The binder, a nanobody, covered a largely helical surface of an HPt domain-containing protein from Geoalkalibacter, where aliphatic side chains lay among aspartates, serines and glutamines.

Target sequence: MSSNTLPPPVDLTDLIEDLGSQKSVISSLIEQFNIDCPRYVRTLNEAICQKDGAKIEKTAHSMKSLLGIFQALQAYALAEEVEQRGRENKFEGIDALAVELNQEVERVQTYLARF

Starting nanobody: QVQLVESGGGSVQAGGSLRLSCAASGNTSGIILRGWFRQAPGKEREGVAALIWDASWKYYADSVKGRFTVSLDNAKNTVYLQMNSLKPEDTALYYCAAFALYVSRSGKTHRIGSYWGQGTQVTVSA

Predicted complex (target, then binder):
Amino acid sequence: MSSNTLPPPVDLTDLIEDLGSQKSVISSLIEQFNIDCPRYVRTLNEAICQKDGAKIEKTAHSMKSLLGIFQALQAYALAEEVEQRGRENKFEGIDALAVELNQEVERVQTYLARF
Amino acid sequence: QVQLVESGGGSVQAGGSLRLSCAASGNTSGIILRGWFRQAPGKEREGVAALIWDASWKYYADSVKGRFTVSLDNAKNTVYLQMNSLKPEDTALYYCAAFALYVSRSGKTHRIGSYWGQGTQVTVSA
Repeated sequence: MSSNTLPPPVDLTDLIEDLGSQKSVISSLIEQFNIDCPRYVRTLNEAICQKDGAKIEKTAHSMKSLLGIFQALQAYALAEEVEQRGRENKFEGIDALAVELNQEVERVQTYLARF
Repeated sequence: QVQLVESGGGSVQAGGSLRLSCAASGNTSGIILRGWFRQAPGKEREGVAALIWDASWKYYADSVKGRFTVSLDNAKNTVYLQMNSLKPEDTALYYCAAFALYVSRSGKTHRIGSYWGQGTQVTVSA
């Protein structure tokens, strides 16, 4: 099987180096990610339906901070583009971008659940 | 680079209160997580309280829940730890820490860097 051709959805090297002895902090961050990210995805989809650029920007910005903690670079890059489009009120094609972002967030959640 | 300066430590009797401050300076735009950690003599450093930059998430160790509050003043670039109902068990050297996401030299990779203050002593007498 070629499953090894996909890059990992997160990189925990720096987090473990800096906080590895703080297991309760890391566990709490993962738990909060699992609670918050589905909520942010729902909020983002609603904001896109309403073409609310400010809410799109704010929600994507919040997603970036959580994704950055785990160095989820693929999801982070998608959230950054969604944030920029919200800031600029550019909604053409944003639905497809949000679907791609949600798929990457799901990869992150699956990975962190086995951590 | 980020510099962190703690203040507000000191001695207090059990039941008392202290407020710690941690002022950040330098390029703070990349900070994603800030918090307070403590280390008592002979013990490992432990996380006390932390928050994400927009304060949408806050963490508290079980031993301090309901007594300590972490907060952020964005205008002053300062994180606070309000410590109420202090117990002798809270005696420790308290460190401010910040975790920043920044771009590698190639511009294509984000990395997390950590910054730590020198610590401020909190002593709680019975």

All structures and binding effects here were predicted by computation, and none was measured. Numbering runs sequentially along each chain rather than by an antibody scheme. Replacements were always in the binder, and each variant was built on and compared with the baseline, the best design so far.

## Variant 1

In I52->E/F99->I/R111->Y, the original CDR2 isoleucine touched target I69. In CDR3, the phenylalanine met target D18 and L19, and the arginine formed a salt bridge with target D14. I'd call this a predicted loser for binding. No reliable complex emerged, but placing charge beside a hydrocarbon and removing a salt bridge were plausible costs.

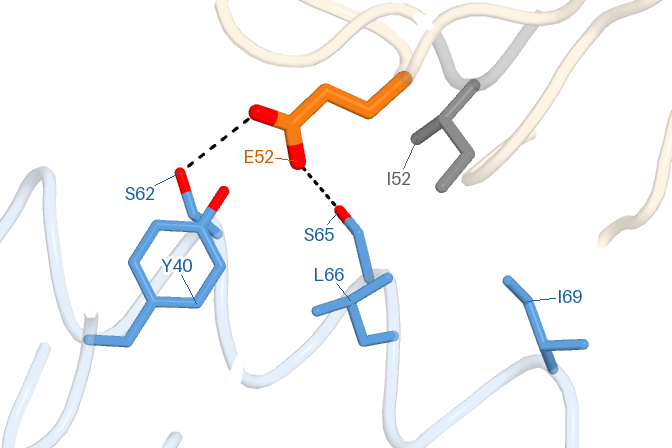
I52->E near target S65, L66 and I69, with the old side chain gray, the new one orange and target residues blue. Dashes in these pictures mark polar contacts in a single prediction; the description keeps to bonds found in a majority of the models.

## Variant 2

I52->V/S114->N shortened the side chain against target I69 and replaced a CDR3 serine hydrogen-bonded to target D18. Predicted binding worsened. The binder's placement was uncertain, and neither replacement could be blamed separately.

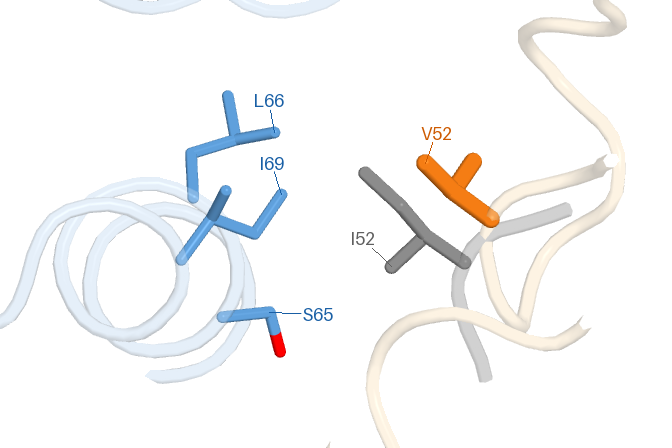
I52->V near target S65, L66 and I69.

## Variant 3

L101->I/R111->W/S114->N changed CDR3 residues touching target Y76, D14 and D18, respectively. The modelled interface bound worse. Its geometry was unresolved, though tryptophan could not have preserved arginine's charge pairing.

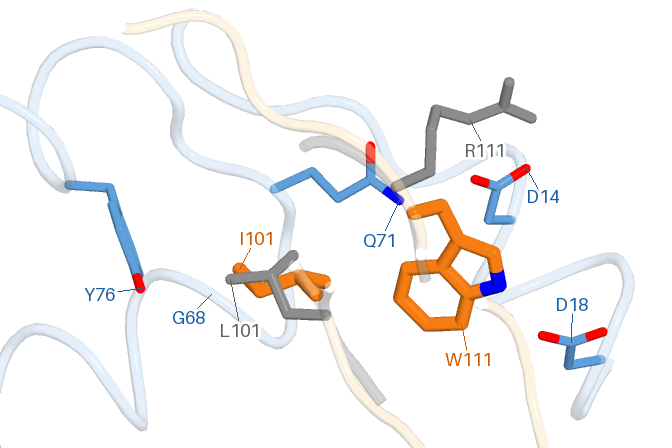
R111->W and L101->I with target D14, D18 and Y76.

## Variant 4

I112->L altered a CDR3 residue that lay against target I69 and Q71 and hydrogen-bonded through backbone to target D14. Against the baseline, it won on predicted affinity and was carried forward. Leucine kept the bond and the Q71 contact but traded I69 for target L15. Moving the branch one carbon outward probably fitted this hydrophobic patch better.

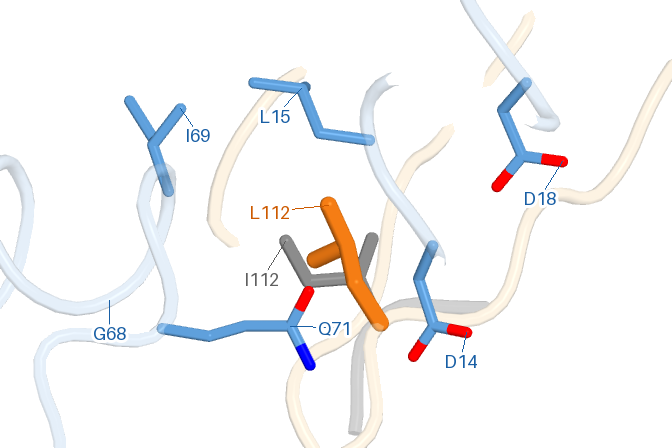
I112->L among target D14, L15, I69 and Q71.

## Variant 5

W53->D/L112->I replaced a CDR2 tryptophan, by then without a persistent contact, and the leucine touching target L15. So edited, the binder was expected to bind less strongly. Aspartate found no stable partner, while isoleucine returned from target L15 to I69, probably undoing the earlier gain.

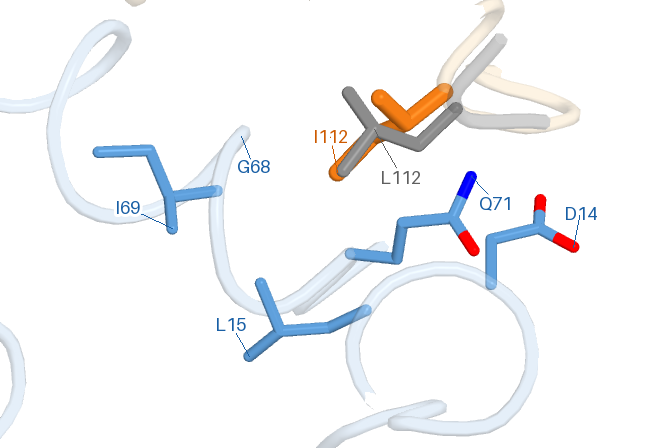
L112->I with target L15, I69 and Q71.

## Variant 6

L112->F/S114->D changed the leucine beside target L15 and the serine bonded to target D18. The predicted call was greatly reduced binding. No trustworthy arrangement was found; the ring may have crowded the site, and aspartate may have repelled D18.

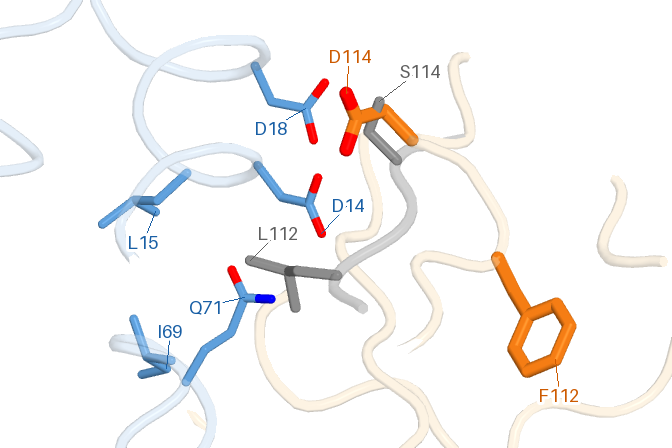
L112->F/S114->D laid onto the earlier design's pose, near target D14, L15 and D18.

## Variant 7

G107->F/K108->Y/L112->I replaced CDR3 residues that grazed target L73, along with the leucine against target L15. I'd call it a heavy loser in predicted binding. Phenylalanine reached target A77, tyrosine made no lasting contact, and isoleucine lacked both the L15 contact and the backbone bond to target D14. Binder R111 also lost its salt bridge, and binder Y59 left target S28. Weaker anchoring at D14 likely contributed.

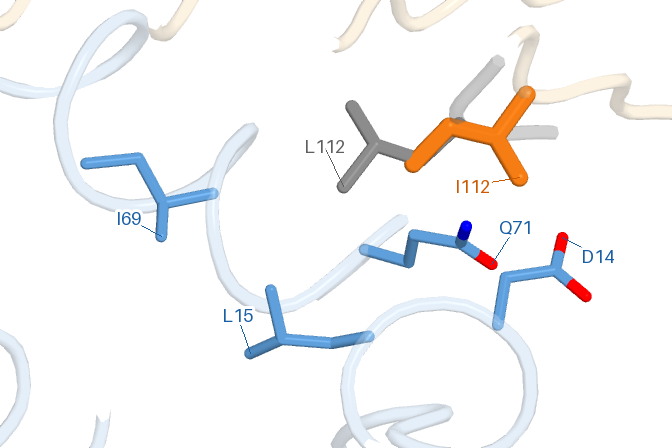
L112->I beside target D14, L15 and Q71.

## Variant 8

S114->A removed the hydroxyl from the serine bonded to target D18. Computed binding worsened. Alanine still touched D18 but made no hydrogen bond, suggesting that this bond was useful.

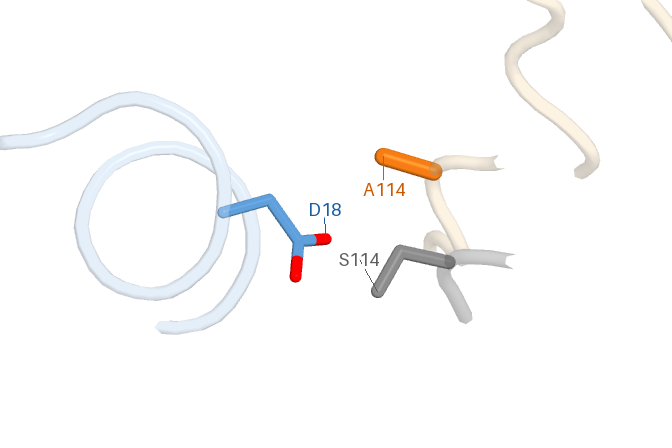
S114->A beside target D18.

## Variant 9

In Y59->N/F99->Y/L112->Y, the original CDR2 tyrosine hydrogen-bonded to target S24 and covered V25 and S28. The phenylalanine met target D18 and L19, and the leucine met target L15 and Q71. The modelled interface bound far worse. Contacts could not be assigned, but lost aromatic packing and hydroxyls forced against leucines were possible causes.

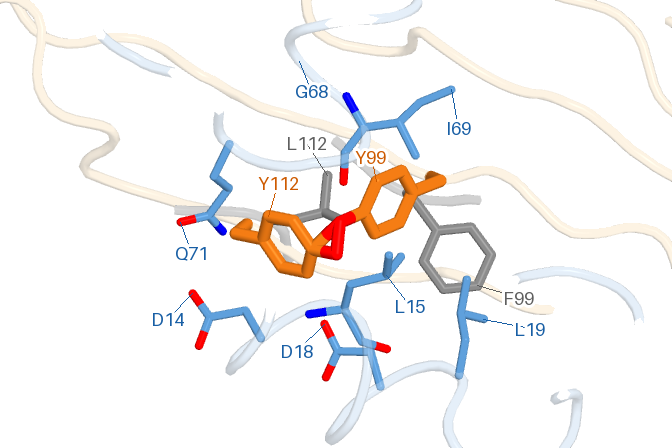
L112->Y and F99->Y near target L15, D18 and L19.

## Variant 10

D54->K/L112->I reversed a CDR2 charge at the fringe of target S62 and replaced the leucine on target L15. The variant lost to the baseline on predicted affinity. Lysine stayed peripheral, whereas isoleucine touched target I69 and gave up L15, Q71 and the D14 bond, making it the likelier cause.

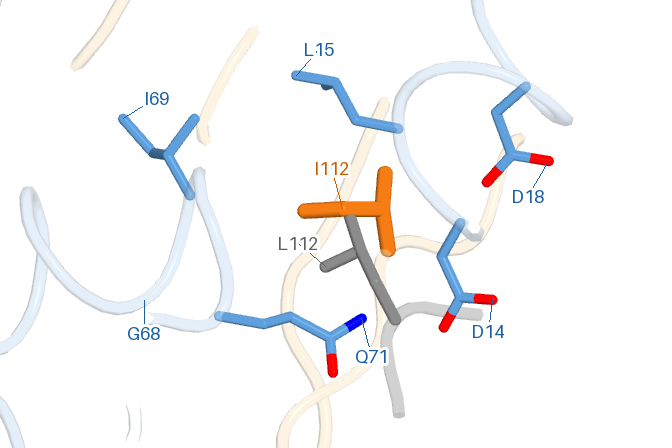
L112->I among target D14, L15, I69 and Q71.

## Variant 11

D54->N/L112->F/S114->D changed residues that brushed target S62, rested on target L15 and bonded to target D18, respectively. This binder was expected to bind much less strongly. It could not be placed reliably, echoing variant 6 and pointing to their shared replacements.

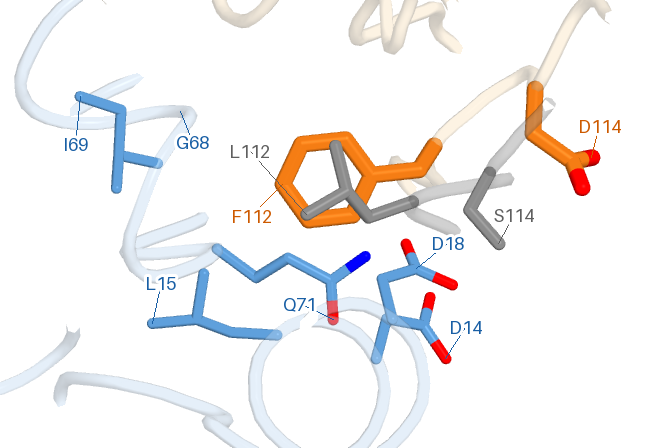
L112->F/S114->D near target L15, D18 and I69.

## Variant 12

I32->L/H110->L changed a CDR1 residue against target G68 and I69 and a CDR3 histidine against target Q71, L73 and Y76. The prediction was enhanced binding, and both replacements entered the baseline. Binder L32 added target S65, while binder L110 kept the histidine's contacts, including a backbone bond to Q71. Leucine may have suited the nonpolar surfaces of L73 and Y76, but neither replacement was tested alone.

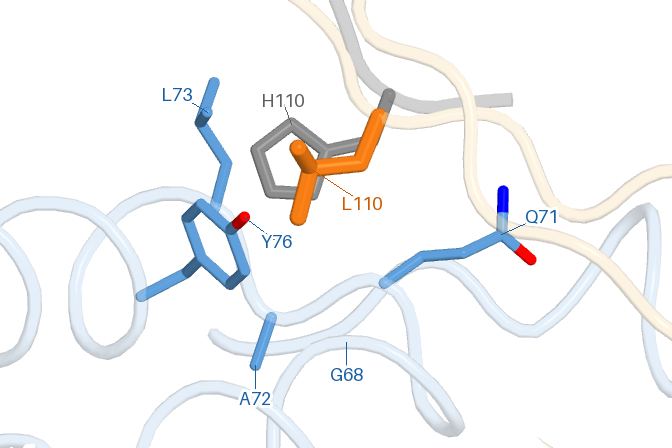
H110->L against target Q71, L73 and Y76.

## Variant 13

G107->L added a side chain at a CDR3 position then lacking a stable contact. I'd call it neutral for predicted binding, and it was not kept. Leucine found no partner either. Binder L110 lost its packing and backbone bond with target Q71, and the contacts did not explain why this cost so little.

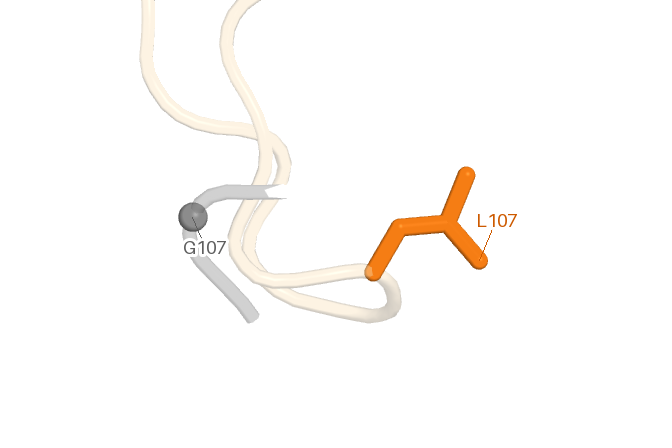
G107->L, with the old binder laid onto the new pose and no target residue near enough to draw.

## Variant 14

L33->F/Y59->I/T109->H replaced a CDR1 leucine on target L29, the tyrosine bonded to target S24, and a CDR3 threonine skimming target L73. Predicted binding worsened sharply. Phenylalanine retained L29, and histidine made no consistent contact. Isoleucine touched target S28 and L29 but abandoned S24 and V25, while binder W57 shifted from target S28 toward target F33 and D36. Losing tyrosine's reach and hydroxyl may have unsettled CDR2.

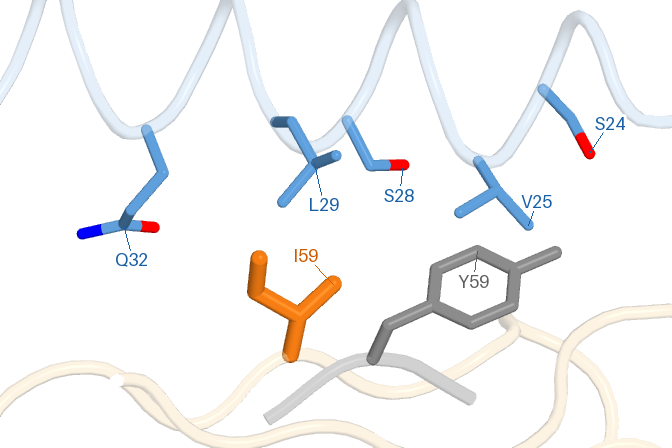
Y59->I with target S24, V25, S28 and L29.

## Variant 15

L33->I/A55->L/S114->A changed the leucine on target L29, a CDR2 alanine without a regular partner, and the serine bonded to target D18. The modelled interface bound better, and all three replacements were kept.

Binder I33 spanned target L29 and I69, binder L55 reached target S62 and L66, and binder I52 regained I69. Binder L32, W53 and L112 lost contact with target G68, S65 and Q71, respectively. Binder A114 touched D18 without a hydrogen bond. Because S114->A alone had been unfavorable, new hydrophobic packing from the other replacements probably outweighed its cost.

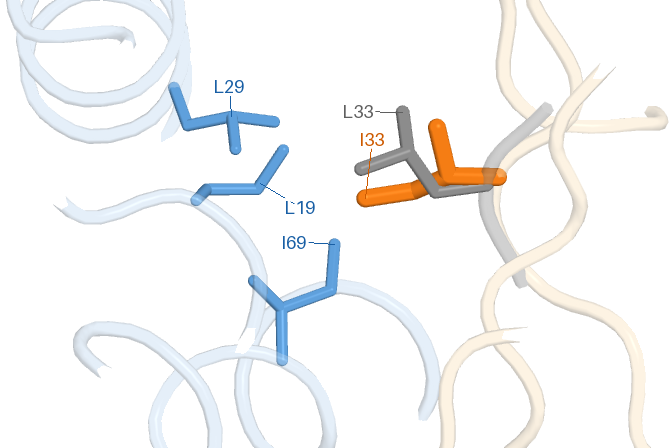
L33->I among target L19, L29 and I69.

## What the target wanted

Variant 15 was the best design, predicted to bind far better than the start. It carried I32->L/L33->I/A55->L/H110->L/I112->L/S114->A.

Final sequence: QVQLVESGGGSVQAGGSLRLSCAASGNTSGILIRGWFRQAPGKEREGVAALIWDLSWKYYADSVKGRFTVSLDNAKNTVYLQMNSLKPEDTALYYCAAFALYVSRSGKTLRLGAYWGQGTQVTVSA

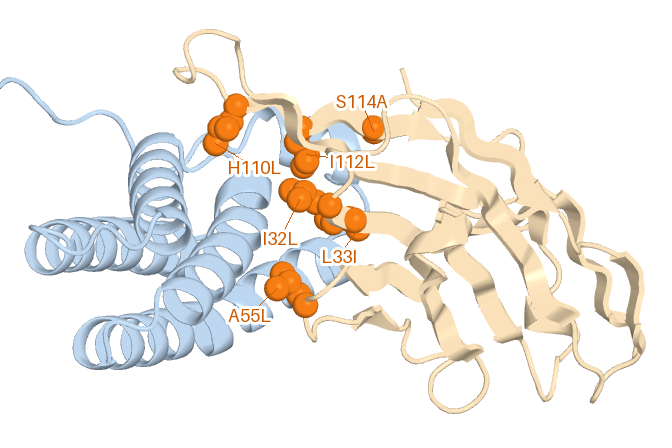
The final complex, with the target pale blue, the binder pale orange and side chains differing from the start as orange spheres.

The predictions favored aliphatic side chains of the right shape. The clearest case was leucine at binder position 112, against target L15. Supported only in combination were binder L32 on target S65, I33 on target L29 and I69, L55 on target S62 and L66, and L110 on target L73 and Y76.

The favored designs also kept binder R111 paired with target D14, I52 near target I69, and aromatic W57, Y59 and F99 along the target surface from D18 to Q32. Backbone hydrogen bonds held target D14, Q22 and Q71. At binder position 114, serine was preferred in isolation, though alanine was tolerated.

The predictions argued against isoleucine at binder position 112. Less certainly, because these changes came with others, they disfavored aromatic rings there, acidic residues facing target D18 or I69, and removal of binder R111 or Y59.